User: The target is a DUF3892 domain-containing protein.

Target sequence: MAEKWADYLISKVRYNDEHTHITHVYVHVDKGDTVGDGTSETRQWVVNKIDGSYTFYTIYKGDDGKWKKGQKVVKDRVNGTNYLTTRPNGTSKDNLENLPEY

Starting antibody Fv, with heavy (HC) and light (LC) chains each numbered sequentially: VH: EVQLVQSGAEVKKPGSSVKVSCKASGGTFSNYAVSWVRQAPGQGLEWMGGIISILGTTNYAQKFQGRVTITADESTSTAYMELSSLRSEDTAVYYCAREGLPDPSGSEYDDSWGQGTLVTVSS VL: NFMLTQPHSVSESPGKTVTISCTRSSGSINLEFVYWYQQRPGSAPTTVIYRTSYRLSGVPDRFSGSIDSSSNSASLTISGLKTEDEADYYCQSYDDSTNAPVFGGGTKLTVL

Predicted structure:
Amino acid sequence: MAEKWADYLISKVRYNDEHTHITHVYVHVDKGDTVGDGTSETRQWVVNKIDGSYTFYTIYKGDDGKWKKGQKVVKDRVNGTNYLTTRPNGTSKDNLENLPEY
Amino acid sequence: EVQLVQSGAEVKKPGSSVKVSCKASGGTFSNYAVSWVRQAPGQGLEWMGGIISILGTTNYAQKFQGRVTITADESTSTAYMELSSLRSEDTAVYYCAREGLPDPSGSEYDDSWGQGTLVTVSS
Amino acid sequence: NFMLTQPHSVSESPGKTVTISCTRSSGSINLEFVYWYQQRPGSAPTTVIYRTSYRLSGVPDRFSGSIDSSSNSASLTISGLKTEDEADYYCQSYDDSTNAPVFGGGTKLTVL
Repeated sequence: MAEKWADYLISKVRYNDEHTHITHVYVHVDKGDTVGDGTSETRQWVVNKIDGSYTFYTIYKGDDGKWKKGQKVVKDRVNGTNYLTTRPNGTSKDNLENLPEY
Repeated sequence: EVQLVQSGAEVKKPGSSVKVSCKASGGTFSNYAVSWVRQAPGQGLEWMGGIISILGTTNYAQKFQGRVTITADESTSTAYMELSSLRSEDTAVYYCAREGLPDPSGSEYDDSWGQGTLVTVSS
Repeated sequence: NFMLTQPHSVSESPGKTVTISCTRSSGSINLEFVYWYQQRPGSAPTTVIYRTSYRLSGVPDRFSGSIDSSSNSASLTISGLKTEDEADYYCQSYDDSTNAPVFGGGTKLTVL
């Protein structure tokens, strides 16, 4: 039985044309037993949910074709701009690991 | 190694304007946020505003909205802060600082501060 | 809007440990990262701690940052105090409603 990992799960990312920052993510509701249908959401939508105390994790397909728990998604604010990252070891990332792009 | 080199000290009259420059020597502002922070004599640090050139955005502290203008010239690697309608309470050391932006590949956290520019406002 | 409150001054002897607090007046201290800056007399500030607990490259490991959710505060801890640590220390976080940095009032550390 899959335990609930977070309120929301992110499976894919979209960058701007210059590939300098994330613009959108593909988000699913964590239903515990299943991963819900996905929708494309903006970076700011995710930031607003995090500020509202909702949790986000990345997910990925393992070699067995099953969803695997990734890393917790956090915001990283630089000046007036929020970036999304997984818990880095002190590096300045605007990525969600190696999630596929869409 | 980058050095943020600021323009020299200035003495200004009330009601005038000052424009302080901040040049990234040995570096750039392309993938950096630039902030302006001031410090009145014997006082703490106060954020004034900043610019992120690759996003084309500026952000100003509410206290300074309407009096401060922050720009950057990418071709000269120089940022500017202009403060208008100067008052005696604007007497302070003005610092620029740059902070590396998060990027898709990830990089070590990187920041640096300029040496400061004293602006004295007196009649 | 919120304030970050620091003690005005702290002092301690060389070789000892000092902790400088930074208390957030409203909203959770966990809401945003906390940064710590050192400013020696006559000099520009330098970053010591970023993202609450990470040391900037070149900062000695006797400097550490932490948070305490129960007191709604962040702390800079300096162990093995040296006379060169005598400086002003500022904490900084962000106001999520205005997207602006907010600095604490600063703490003068004296090493006696």

Expert: All structures and outcomes discussed here are computed predictions, plausible but unconfirmed by measurement.

User: Is the LC Y94W variant a weaker or stronger partner for the target?

Expert: Stronger, the prediction suggests. The tyrosine rests against target R77 and N79 and hydrogen-bonds to the N79 backbone. Tryptophan gives up that bond but also covers target G80, and LC D96 gains a salt bridge to R77. The broader ring may suit this patch, although several contacts with target G90 disappear. This variant becomes the template, the best design so far, on which the next step builds.

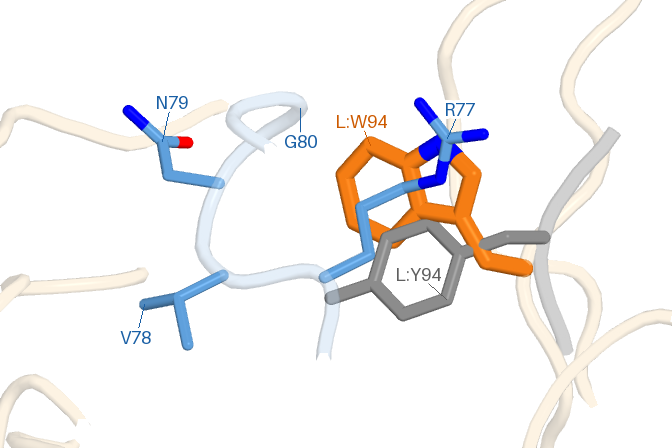
LC Y94W beside target R77, V78, N79 and G80, with the old side chain gray, the new one orange and target residues blue. Throughout, dashed lines are the polar contacts of just the one model drawn; a bond that most other predictions lack is treated as absent in the text.

User: Does HC D103S/P104G/S105N improve binding to the target?

Expert: Yes, predicted binding improves. Previously this stretch of CDR-H3 offers little beyond HC P104 lying against target Y15 and T20. Now HC S103 hydrogen-bonds to target Y15 and E97, the HC G104 backbone to target T86, L96 and E97, and HC N105 to target N95 and E97. Glycine's flexibility and free backbone NH may help, as may shedding an acid near E97, but the effects cannot be separated. All three mutations join the template.

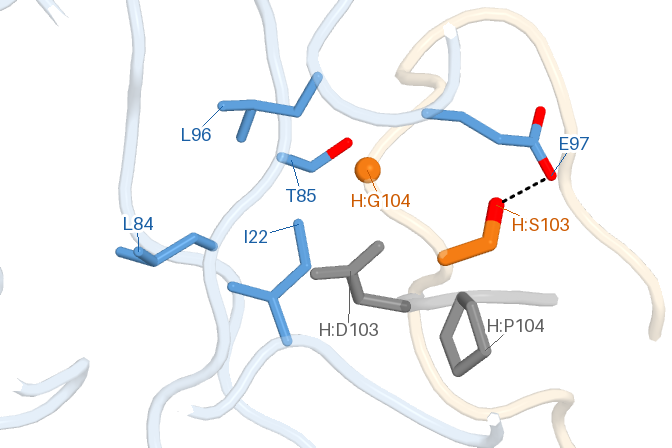
HC P104G and D103S near target L84, T85, L96 and E97, with the old binder laid onto the new pose.

User: Does the HC I52L/P102K/G104K variant hold on to the target more tightly?

Expert: Seemingly not; its predicted grip loosens greatly. In the template, HC I52 touches target N79, HC P102 nestles against target D76, V78 and Y83, and HC G104 pairs with the target backbone. The variant has no reliable bound structure, so poor fit of the long lysines is only a guess.

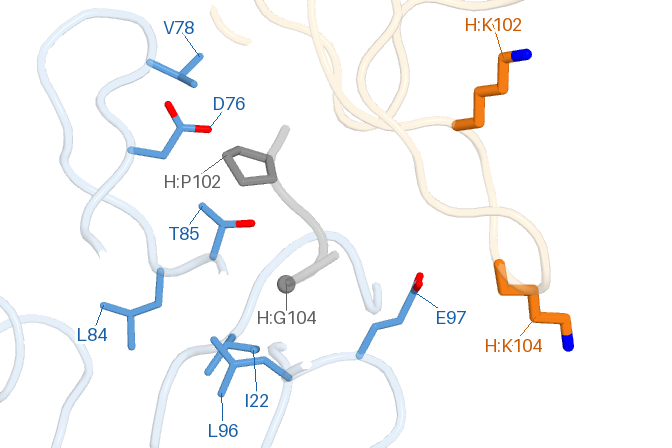
HC G104K and P102K laid onto the template's pose, near target D76, V78, L96 and E97.

User: Does HC I54V/S103D with LC E32H make a weaker or stronger partner?

Expert: Much weaker, by prediction. The shorter HC V54 loses isoleucine's packing against target E18 and T20, and LC H32 loses the salt bridge to target R77. HC D103 trades serine's bonds to target Y15 and E97 for contacts with H21, I22 and Y83 and a salt bridge to R43. These gains apparently cannot offset the losses.

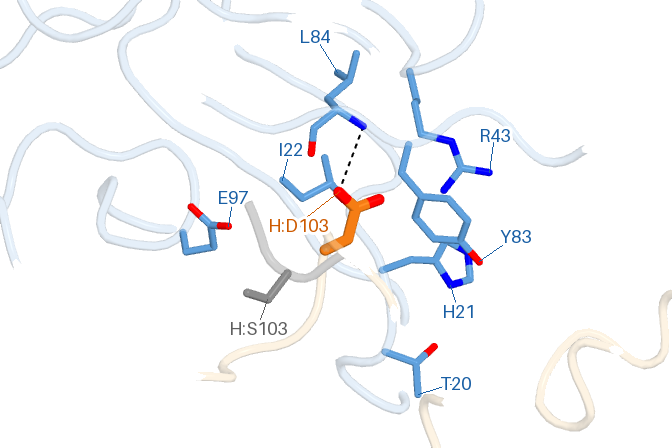
HC S103D among target H21, I22, R43, Y83 and E97.

User: Does HC G104I improve binding?

Expert: No, it makes predicted binding worse. Isoleucine leans on target T20, but glycine's backbone bonds to target T86, L96 and E97 vanish, as does the bond from HC S103 to target Y15. A branched side chain probably keeps the loop from lying close to the target backbone.

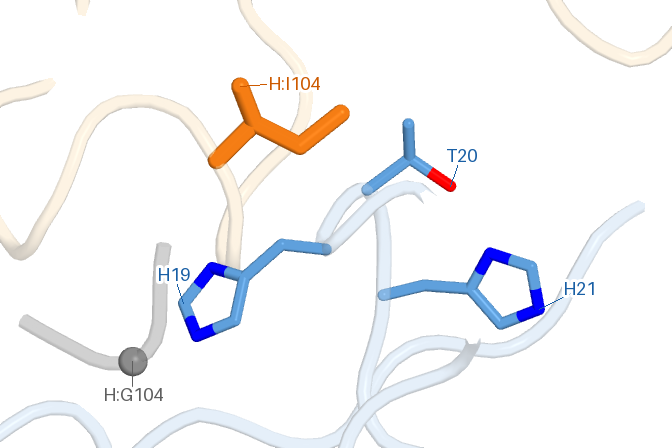
HC G104I near target H19, T20 and H21, with the old binder laid onto the new pose.

User: Does the HC I51L variant hold on more tightly?

Expert: Seemingly not; its modelled grip loosens. Either residue at this CDR-H2 position only grazes target N79, so direct contacts do not explain the result. The effect may be indirect, since HC I54 loses target E18 and HC G104 loses its bond to target E97.

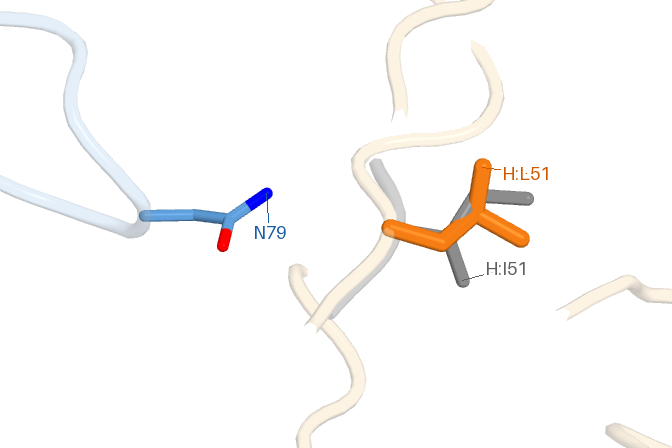
HC I51L beside target N79.

User: Is the HC I52T/E99Q variant a weaker or stronger partner?

Expert: Stronger, as modelled. HC T52 replaces nonpolar packing against target N79 with a hydrogen bond, while HC Q99 keeps glutamate's contact with target V78 without the charge. HC N59 also gains a bond to N79 and HC L55 meets target T81, though HC G104 loses its bond to target T86. Either a polar partner for N79 or less negative charge could be responsible. Both mutations enter the template.

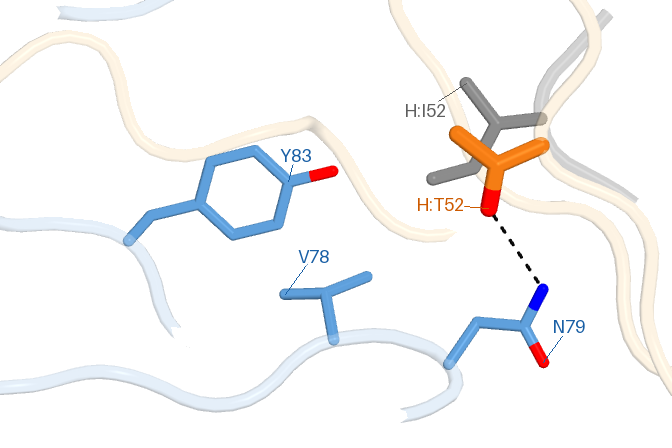
HC I52T beside target V78, N79 and Y83.

User: Does HC N31Q with LC E32N/N99T improve binding?

Expert: No, predicted binding is far worse, and no dependable complex emerges. In the template, HC N31 touches target T20, LC E32 forms a salt bridge with target R77, and LC N99 only brushes target G80. Removing the charge that faces R77 is a plausible cost, but this step does not isolate it.

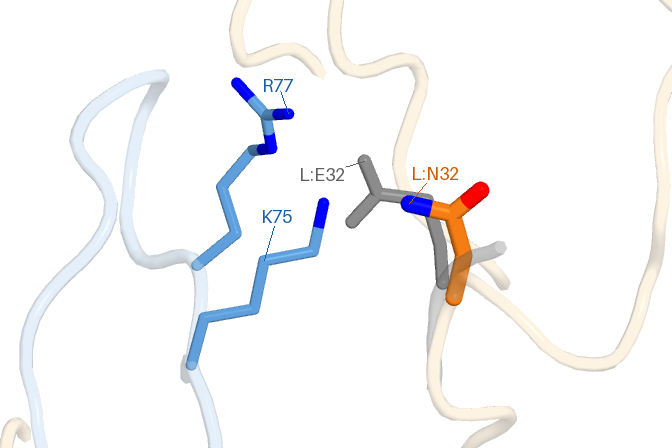
LC E32N laid onto the template's pose, near target K75 and R77.

User: Does the HC N59L variant grip the target more tightly?

Expert: Seemingly not; its predicted grip stays similar. Asparagine hydrogen-bonds to the side chain and backbone of target N79, whereas leucine packs against that residue, perhaps making up for the lost bonds. The template keeps HC N59.

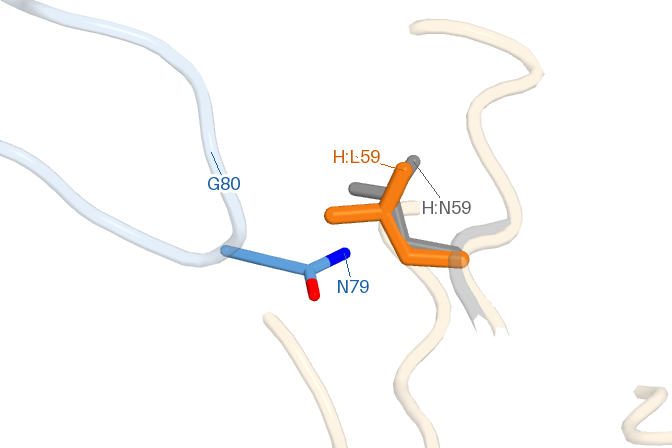
HC N59L beside target N79 and G80.

User: Is the HC Q99Y/S103I variant a weaker or stronger partner?

Expert: Far weaker, it appears from the model. HC Y99 fails to keep glutamine's contact with target V78. HC I103 settles against target T20 and H21 instead of bonding to Y15 and E97, and CDR-H2 loses contacts with target E18 and N79. Added bulk and the missing serine hydroxyl may both contribute.

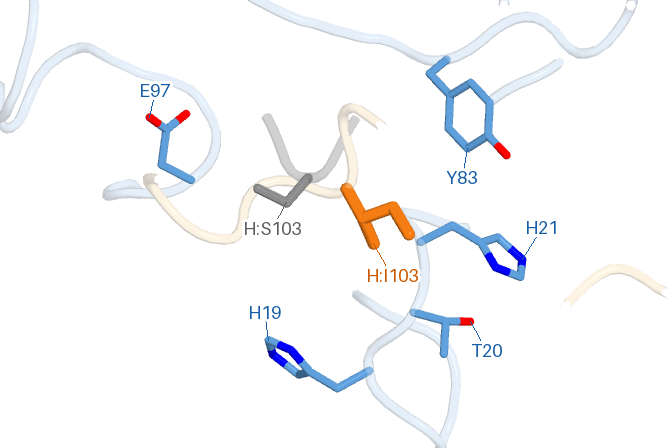
HC S103I among target T20, H21, Y83 and E97.

User: Does HC I51L/P102F/S107Y improve binding?

Expert: No, it makes computed binding much worse. The antibody shifts on the target. Of proline's contacts with target D76, V78 and Y83, HC F102 keeps only Y83, and HC Y107 loses serine's contact with target P88. The rings may be too large, though HC I51L, still barely reaching target N79, is already unfavorable alone in an earlier step.

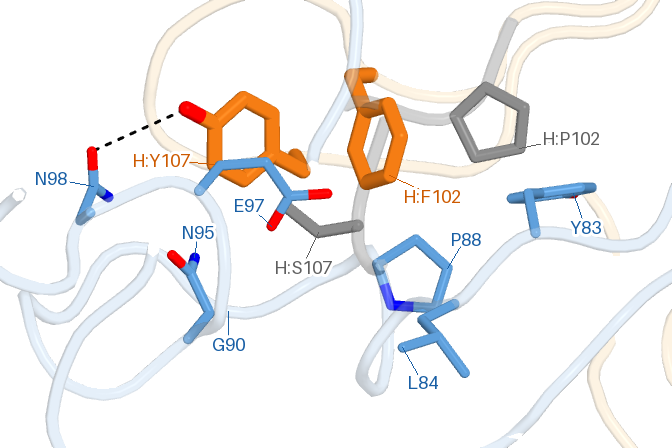
HC P102F and S107Y near target Y83, P88, N95 and E97.

User: Does the HC L55N/Q99E variant hold on more tightly?

Expert: Seemingly not; its grip is expected to loosen. HC N55 loses leucine's packing against target T81. HC E99 still touches target V78 but brings a negative charge near target D76. Lost packing and repulsion probably outweigh new light-chain bonds to target K75.

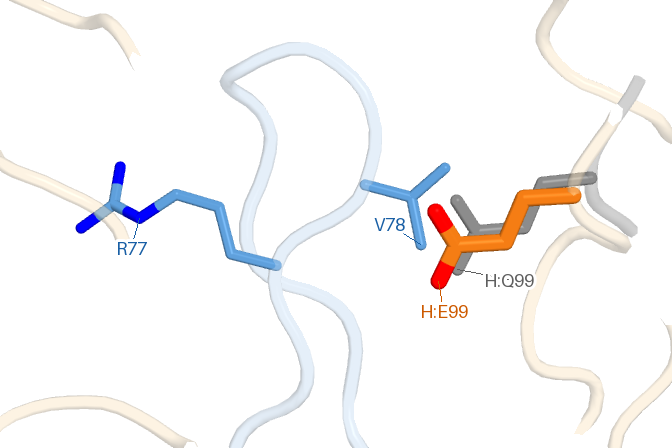
HC Q99E beside target R77 and V78.

User: Does HC S103L/S107A with LC W94A make a weaker or stronger partner?

Expert: Much weaker in the prediction, which finds no convincing placement. The mutations remove the HC S103 hydroxyl that bonds to target E97, trim HC S107 beside target P88, and strip away the LC W94 ring covering target R77, N79 and G80. Any of these could matter.

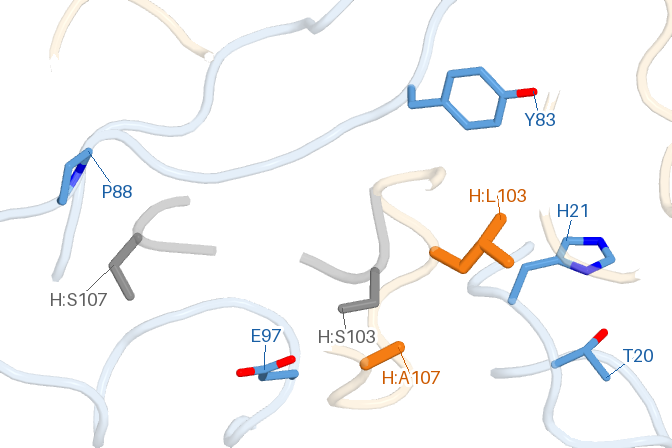
HC S103L and S107A near target T20, Y83, P88 and E97.

User: Does LC W94Y improve binding?

Expert: No, restoring the starting tyrosine makes predicted binding far worse. There is no trustworthy structure from which to read new contacts. Still, this lone mutation suggests that the template relies heavily on tryptophan, perhaps for its wider coverage of target R77, N79 and G80.

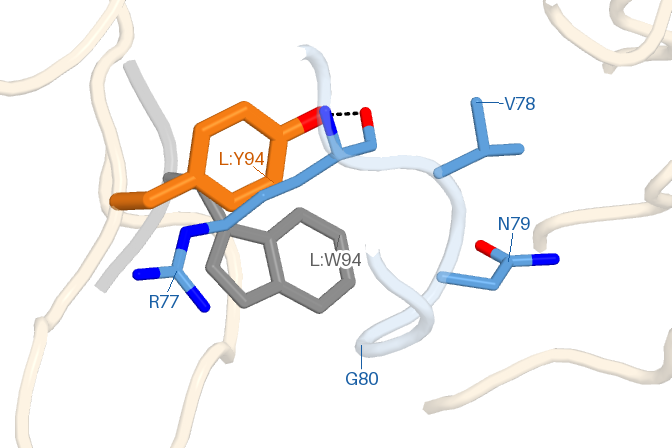
LC W94Y beside target R77, V78, N79 and G80.

User: Does the HC T52Q/I54H variant hold the target more tightly?

Expert: Seemingly not; its computed grip loosens sharply. HC Q52 swaps threonine's bond to target N79 for bonds to V78, T81 and Y83, while HC H54 loses target E18 and only skims the surface. HC L55, N59 and G104 also lose contacts. New hydrogen bonds apparently count for little when the surrounding fit suffers.

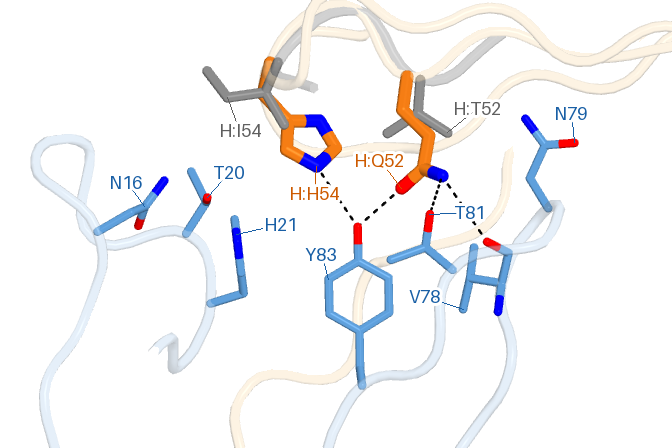
HC T52Q and I54H among target T20, V78, N79, T81 and Y83.

User: Is the variant with HC G104P and LC W94Y a weaker or stronger partner?

Expert: Far weaker, as predicted, with no credible bound arrangement. Proline stiffens the loop and removes a backbone NH where glycine pairs with target L96 and E97. However, LC W94Y is very damaging alone, so proline's share is unknown.

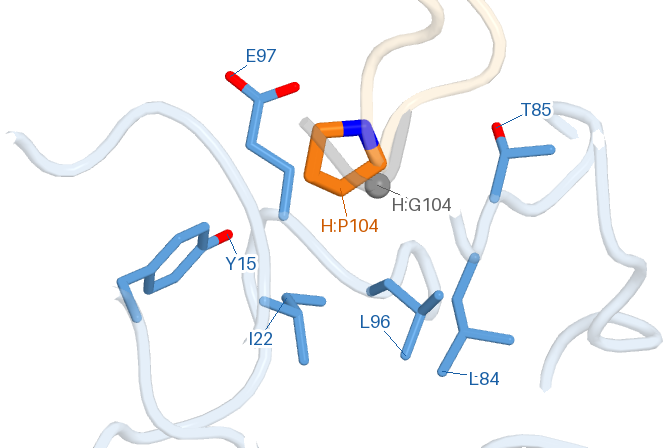
HC G104P near target Y15, T85, L96 and E97.

User: Does HC N105R improve binding?

Expert: No, modelled binding becomes much worse. Asparagine fits against target N95 and E97 and hydrogen-bonds to N95. Arginine might seem a natural partner for E97, yet it hardly reaches that residue, and HC S103 and G104 both lose their bonds to it. The longer side chain probably unseats the loop.

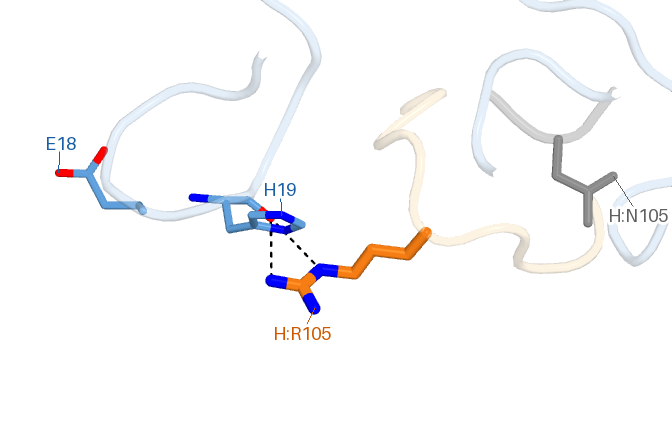
HC N105R near target E18 and H19, with the old binder laid onto the new pose.

User: Which design is best overall?

Expert: The template carrying HC I52T/E99Q/D103S/P104G/S105N and LC Y94W. It is predicted to bind far better than the starting antibody, with moderate confidence in its interface.

Its sequence: VH: EVQLVQSGAEVKKPGSSVKVSCKASGGTFSNYAVSWVRQAPGQGLEWMGGITSILGTTNYAQKFQGRVTITADESTSTAYMELSSLRSEDTAVYYCARQGLPSGNGSEYDDSWGQGTLVTVSS VL: NFMLTQPHSVSESPGKTVTISCTRSSGSINLEFVYWYQQRPGSAPTTVIYRTSYRLSGVPDRFSGSIDSSSNSASLTISGLKTEDEADYYCQSWDDSTNAPVFGGGTKLTVL

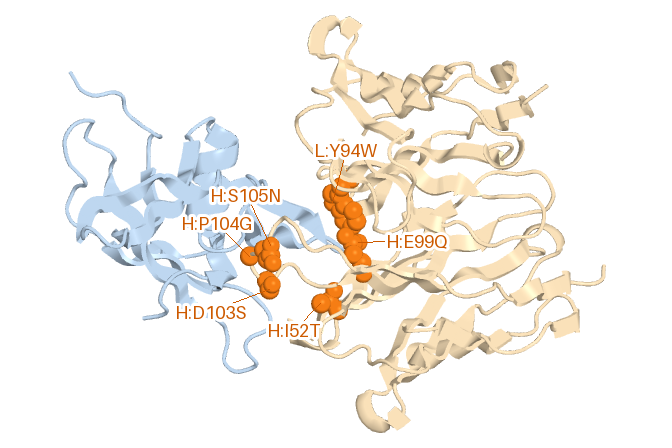
The final complex, with the target pale blue, the binder pale orange and side chains that differ from the start as orange spheres.

User: What does this target want from a binder?

Expert: The predictions favor a compact CDR-H3 that hydrogen-bonds along target N95, L96 and E97, with serine at HC 103, glycine at HC 104 and asparagine at HC 105. Single mutations support the last two. Nearby, HC L101 and P102 cover target V78 and Y83, and neutral HC Q99 seems to suit the neighborhood of target D76.

Around target R77, N79 and G80, they favor tryptophan at LC 94, with the acids LC E32 and D96 pairing with R77, while LC R51 pairs with target D76. Small, polar HC T52 meets target N79, and nonpolar HC I54 and L55 supply packing, although these three change only alongside other mutations. HC 59 accepts asparagine or leucine.

The predictions argue against bulky residues across HC 102 to 105, leucine at HC 51, a smaller side chain at LC 94, and adding charges or hydrogen bonds at the expense of the close backbone pairing with target L96 and E97.